Biochemist: The target is DNA-directed RNA polymerase subunit E from Pleistophoridae, possibly just one domain of it, and the binder is a 92-residue minibinder.

Target sequence: MFFISELSHTIHLSPNYFDTNLQYAVRSHLLEEVEGACSSDHGFILAVLSIQNVGEAVLNHMGSVLFKVKYTAITLKPVRNEVIEVKVDEVNTMGLFAHIGPLSIFVSNYQIPSNLQESIKKDTLVRLKIIGTKIDKNEIYAVGTINEEFLGVIL

Starting design: MSSSSSKFLEIKGKLLLLLFDEELGEDREEVKQFVKGLEEDADEIETVEEAEKLMKIVSLILNNPENLSEESKELAKKIMKKLKEIKERLSQ

The predicted pose of the binder on its target:
């Protein structure tokens, strides 16, 4: 679910930033470009923790300066078969809805034992297993099940 | 967090069933019944924000077509078209 990840990103800077505070310019551009981004490889980047290394400046043919930045970040990535405990946000005829930060979680009524469906309401705590994940640029979704042994409502 | 209407959550659930059709491993006939009326349900969307949130899910469905039936692909395309029309109407 939550990870401390070592990542790389190439930033493009105008030569204007070389005068006085390059470290600040690198950090500022890195955060702007990577925080809140999603990918299937590392999930959702919640926060940059530290910059480990800034590579040598490379000039491109357009006059921009390229820096390969190595950094650590807190990432959120749902892992298939992971068992998690979540608070139910909403329940309707389709199933239950929950979240962990930017991660949206859905458990369909097909994945809820009929004997539990009446006891699950808003704010119920449930233990579920993640059975699928989908990630795009800015959105992260998972589906779970509570229809297995040791899953369901937590008292 | 969520200020979603009852109809918005029903549509969201139907779209998530389509998005995760492979992972859920459910009977396709049961999925068809659950997504029945999805086009008509979309007409009841009340805000641009709701329409935009649903359009993001439909985009995910359309960008991951490899495990979708042709019926589900066509349904997703119809829903996207309808959501765009509704968003435009609500933006007047």
């Amino acid at each position: 679910m939550f990870f401390i990840s070592e990542l790389s990103h190439t930033i493009h800077l105008s030569p204007n930033y070389f005068d006085t505070n390059l470290q600040y310019a690198v950090r500022s551009h890195l955060l702007e470009e990577v925080e809140g981004a999603c990918s299937s490889d590392h999930g959702f980047i919640l926060a940059v923790l530290s910059i480990q290394n800034v590579g040598e400046a490379v000039l491109n043919h357009m006059g921009s300066v390229l820096f390969k930045v190595k950094y650590t970040a807190i990432t959120l990535k749902p892992v298939r078969n992971e068992v998690i405990e979540v608070k139910v946000d909403e329940v309707n005829t389709m199933g239950l809805f929950a979240h962990i930060g930017p991660l949206s979680i859905f458990v369909s009524n097909y994945q809820i034992p009929s004997n539990l469906q009446e006891s699950i309401k808003k704010d119920t705590l449930v233990r579920l297993k993640i059975i699928g994940t989908k990630i795009d640029k800015n959105e992260i979704y998972a589906v779970g099940t509570i229809n297995e042994e040791f899953l369901g409502v937590i008292l | 967090m969520s200020s979603s209407s009852s109809k918005f959550l029903e549509i969201k659930g139907k779209l998530l069933l389509l998005l995760f059709d492979e992972e859920l491993g459910e009977d396709r006939e049961e999925v068809k019944q659950f997504v029945k009326g999805l086009e008509e349900d979309a007409d009841e969307i009340e805000t641009v924000e709701e329409a935009e949130k649903l359009m993001k899910i439909v985009s995910l469905i359309l960008n991951n077509p490899e495990n979708l039936s042709e019926e589900s692909k066509e349904l997703a395309k119809k829903i996207m078209k309808k959501l765009k029309e509704i968003k435009e109407r609500l933006s007047q």

What is the site like?

Structural biologist: It is mostly strands, with hydrophobic Phe97, Phe106 and Tyr141 alongside charged Lys134 and Glu139. Loops add Met94 and Tyr110. The binder meets it mainly through helices 1, 2 and 4. Every structure and binding effect we discuss is inferred by computation, not observed.

Biochemist: What do the binder substitutions p.Glu23Arg and p.Leu24Tyr do together?

Structural biologist: The variant ranks far worse, with no reliable pose. Glu23, on helix 1, lies against target Ile131 and Gly132 and forms a salt bridge with Lys134, which arginine would probably repel. Leu24 only grazes the target, though a bulkier tyrosine could also contribute.

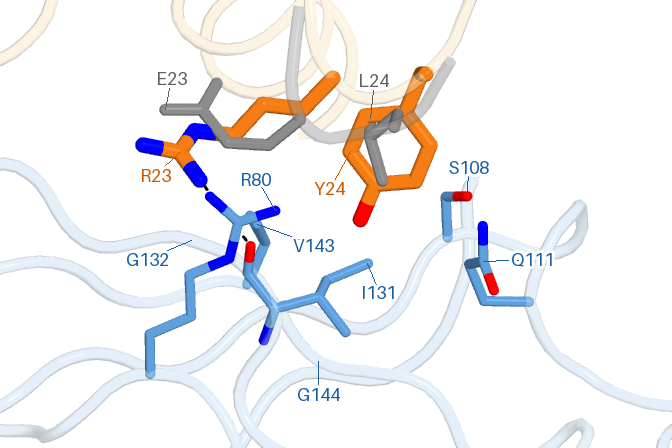
The p.Glu23Arg and p.Leu24Tyr substitutions near target Gln111, Ile131 and Gly132, with old side chains gray, new ones orange and target residues blue. Throughout, dashed lines are the polar contacts of just the one model drawn; only those that persist from model to model count as bonds in the text.

Biochemist: And p.Leu16Val with p.Glu26Leu?

Structural biologist: Predicted affinity is far lower, and the binder's placement is uncertain. Leu16, on helix 1, rests on target Phe106 and Tyr141, while loop residue Glu26 touches Tyr110. Valine is shorter and less suited to helices, but either substitution could be responsible.

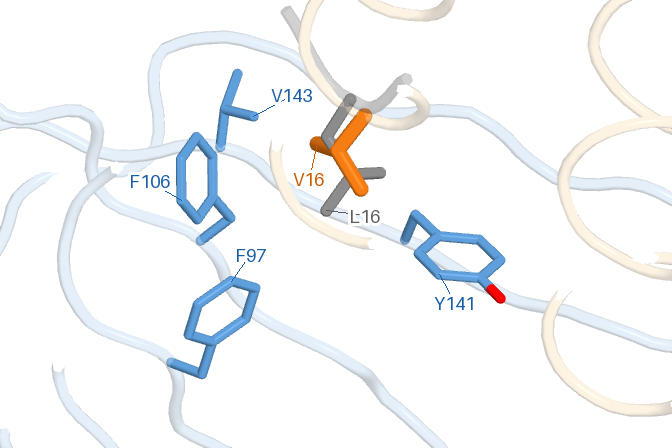
The p.Leu16Val substitution beside target Phe97, Phe106 and Tyr141.

Biochemist: How about p.Lys12Arg with p.Glu23Trp?

Structural biologist: They are computed to be strongly unfavorable, leaving no dependable pose. Lys12, on helix 1, lies on target Phe97, and arginine keeps its charge. Tryptophan removes the acid that pairs with target Lys134, which seems the likelier cause, though it is not isolated.

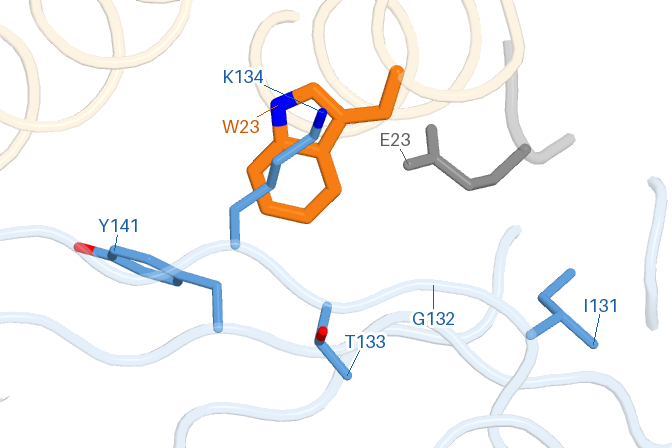
The p.Glu23Trp substitution, overlaid on the earlier pose, near target Ile131, Gly132 and Lys134.

Biochemist: What happens with p.Met1Arg and p.Leu16Ala?

Structural biologist: The pair ranks far worse and cannot be placed with confidence. The binder's terminal Met1 touches target His99 in the starting design. Alanine at 16 may be too small to cover target Phe106 and Tyr141, but the two effects are inseparable.

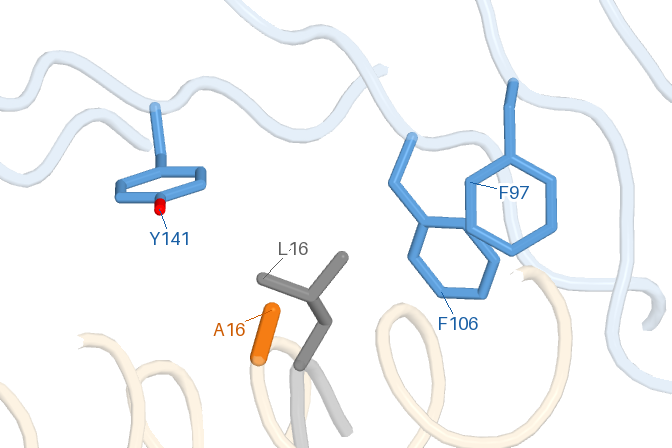
The p.Leu16Ala substitution, overlaid on the earlier pose, with target Phe97, Phe106 and Tyr141.

Biochemist: And p.Leu16Asn alone?

Structural biologist: Predicted affinity is about unchanged, so the starting sequence remains the working design. Asn16 keeps target Phe106 but loses Tyr141. Binder Leu19 now reaches Tyr141, and Leu60 reaches target Lys134, perhaps compensating. Position 16 apparently need not be hydrophobic.

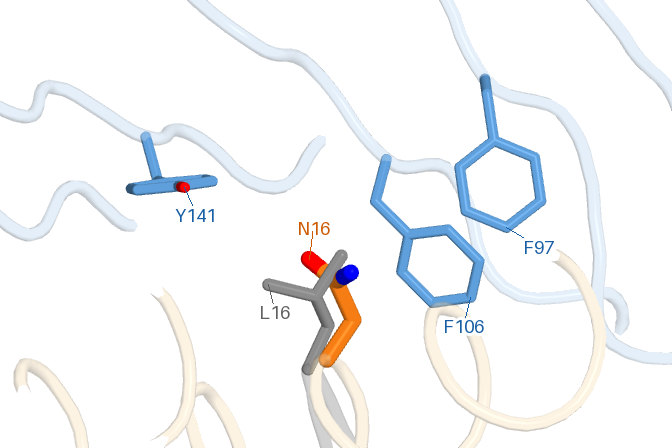
The p.Leu16Asn substitution next to target Phe97, Phe106 and Tyr141.

Biochemist: What about p.Ser6Pro with p.Glu30Lys?

Structural biologist: This variant ranks better and becomes the working design. Position 6, early in helix 1, makes no stable target contact as either residue. On helix 2, Lys30 leans on target Tyr110, as Glu30 does. Lysine can suit an aromatic neighbor, but these contacts do not explain the gain or assign credit.

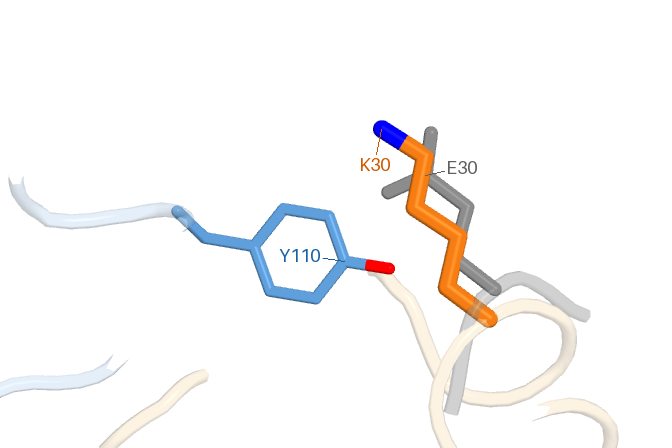
The p.Glu30Lys substitution beside target Tyr110.

Biochemist: How does p.Phe20Ile fare?

Structural biologist: It is computed to be highly unfavorable, and no convincing pose remains. Phe20, on helix 1, spans the target strands at Gly132 to Lys134 and Tyr141 to Val143. A flat ring can settle over the backbone at glycine and alanine, and branched isoleucine probably cannot fill that space.

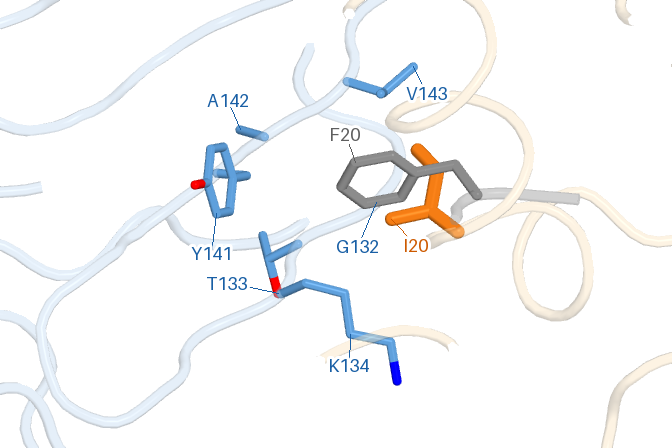
The p.Phe20Ile substitution amid target Gly132, Lys134, Tyr141 and Val143.

Biochemist: And p.Leu9Ile with p.Leu19Gln?

Structural biologist: Predicted affinity is much lower, without a trustworthy pose. On helix 1, Leu9 contacts target Glu90 and makes a backbone hydrogen bond to Asn92, while Leu19 lies along target Lys134. Altered branching at 9 or added polarity at 19 might disturb that fit.

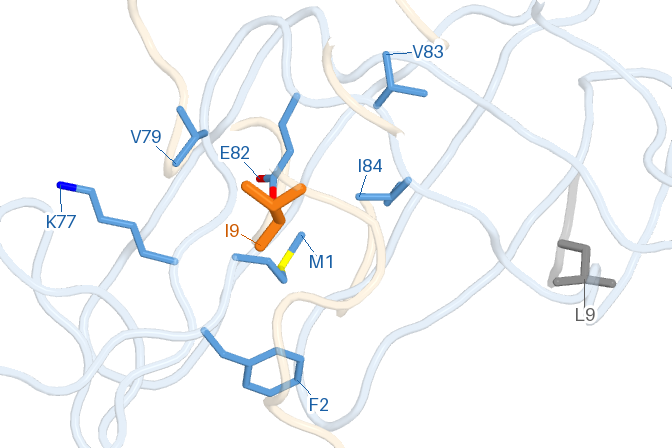
The p.Leu9Ile substitution, overlaid on the earlier pose, with target Met1, Phe2, Val79 and Val83.

Biochemist: What does p.Phe34Asp do?

Structural biologist: Predicted affinity is higher, and the working design adopts it. Phe34, on helix 2, sits against target Met94 and Tyr110. Asp34 gives up Met94 but hydrogen-bonds to Tyr110, and binder Leu17 now reaches that tyrosine too. Tyrosine's hydroxyl suits a carboxylate partner, which plausibly accounts for the gain.

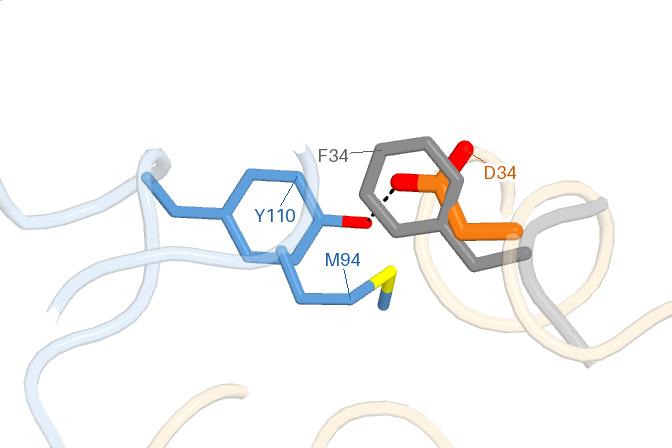
The p.Phe34Asp substitution near target Met94 and Tyr110.

Biochemist: Then p.Glu10Arg with p.Asp34Ile?

Structural biologist: That variant ranks worse. Position 10, on helix 1, only brushes target Asn92 and Met94 either way. Ile34 contacts Met94 and Tyr110 but cannot keep the hydrogen bond, and binder Leu17 loses Met94. This fits a polar preference at 34, although Arg10 may contribute.

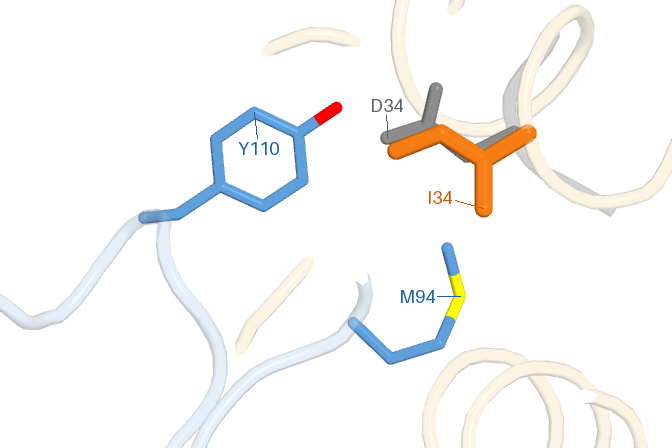
The p.Asp34Ile substitution near target Met94 and Tyr110.

Biochemist: How about p.Met1Ser with p.Leu17Gly?

Structural biologist: They are computed to be roughly neutral and are not kept. Position 1 now has no lasting target contact as either residue. Leu17, on helix 1, touches target Met94, Phe106 and Tyr110, whereas glycine merely skims Phe106. Binder Asp34 picks up Met94, possibly offsetting the loss.

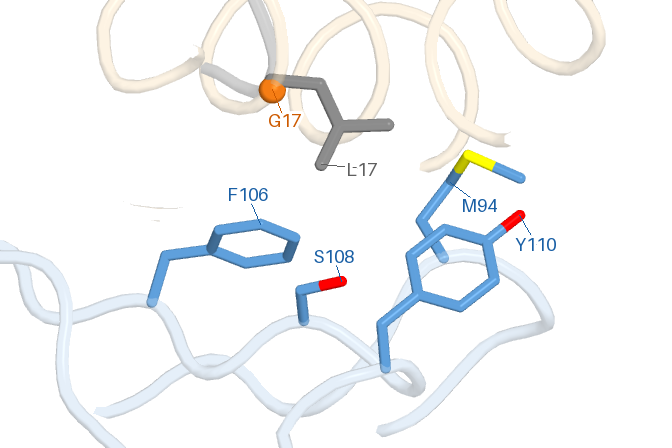
The p.Leu17Gly substitution facing target Met94, Phe106 and Tyr110.

Biochemist: And p.Lys12Pro with p.Lys30Arg?

Structural biologist: The variant ranks far worse. Pro12 still meets target Phe97, and Arg30 still meets Tyr110. Binder Glu10 gains a hydrogen bond to target Thr93, Leu16 reaches Phe97 and Leu24 reaches Ser108, while Leu9 loses Glu90. Those shifts hardly explain the drop. Proline may strain helix 1, but its effect is not isolated.

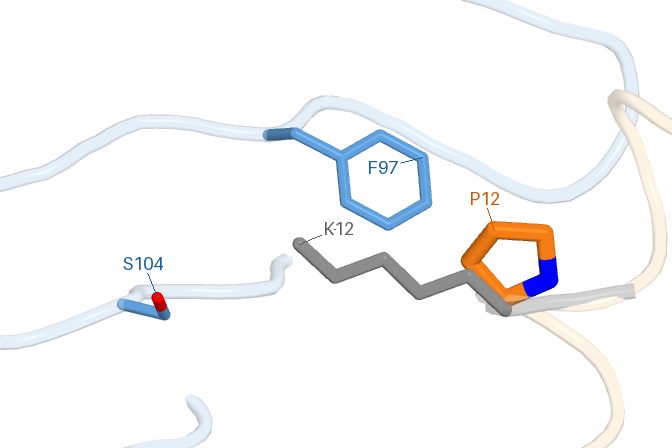
The p.Lys12Pro substitution beside target Phe97 and Ser104.

Biochemist: What about p.Phe20Leu with p.Asn67Gln?

Structural biologist: Predicted affinity is far lower, and the pose is unresolved. Binder Asn67, in a loop, scarcely meets target Lys134. Losing the broadly contacting ring at 20 is the likelier cause, given the isoleucine result.

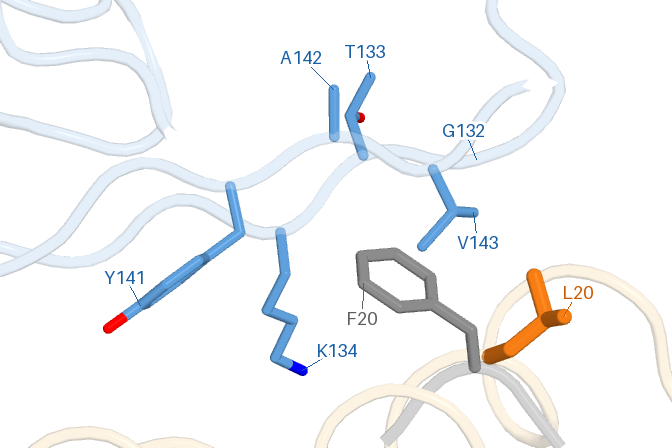
The p.Phe20Leu substitution among target Gly132, Thr133, Tyr141 and Ala142.

Biochemist: And p.Phe20Leu with p.Leu60Phe?

Structural biologist: This too is computed to be strongly unfavorable, with no credible pose. Leu60, on helix 4, contacts target Lys134, Asp136 and Tyr141. A ring there does not make up for the one removed at 20, and might add crowding.

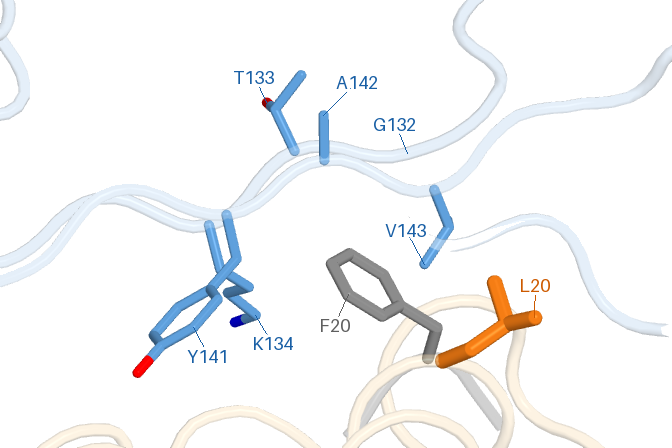
The p.Phe20Leu substitution with target Gly132, Lys134, Tyr141 and Val143.

Biochemist: What do p.Ser3Lys and p.Leu17Ile do?

Structural biologist: The pair ranks better and joins the working design. Loop position 3 has no persistent target contact before or after. Ile17 keeps target Phe106 but loses Met94 and Tyr110. The contacts leave the gain unexplained, and neither substitution can take the credit alone.

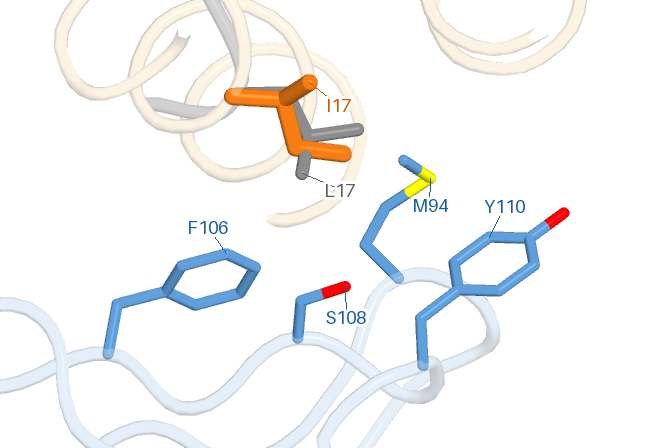
The p.Leu17Ile substitution facing target Met94, Phe106 and Tyr110.

Biochemist: Which design is best overall?

Structural biologist: That one, carrying p.Ser3Lys, p.Ser6Pro, p.Leu17Ile, p.Glu30Lys and p.Phe34Asp. It ranks far better than the start, with a confidently predicted interface.

Final design: MSKSSPKFLEIKGKLLILLFDEELGEDREKVKQDVKGLEEDADEIETVEEAEKLMKIVSLILNNPENLSEESKELAKKIMKKLKEIKERLSQ

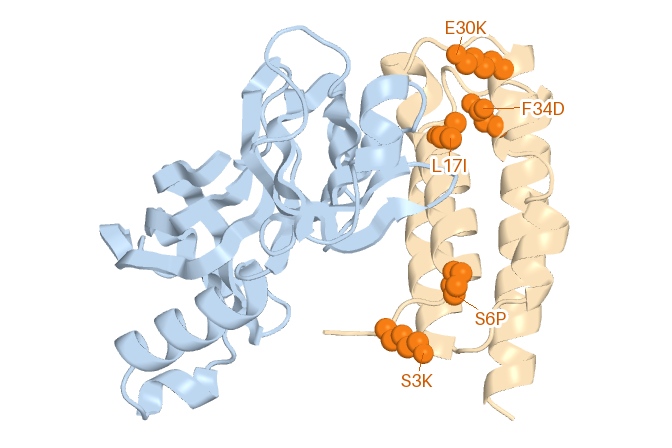
The whole final complex, with the target pale blue, the binder pale orange and side chains that differ from the start as orange spheres.

Biochemist: So what does this target want from a binder?

Structural biologist: The predictions favor phenylalanine at binder position 20, across the strands bearing target Gly132 and Tyr141, and an acid at 23 facing Lys134. Beside target Tyr110, they favor hydrogen-bonding Asp34, with Lys30 less firmly supported. Binder Leu9 and Lys12 cover target Phe97, while Leu16 and Ile17 cover Phe106, though 16 tolerates asparagine and 17 appears forgiving. On helix 4, Lys56 pairs with target Glu139, and Ile57 and Leu60 rest on Tyr141.

The clearest thing to avoid is an aliphatic replacement for Phe20. On evidence from paired substitutions only, the predictions also disfavor losing the acid at 23, proline at 12, valine or alanine at 16, isoleucine at 34, and changing Leu9 and Leu19 together.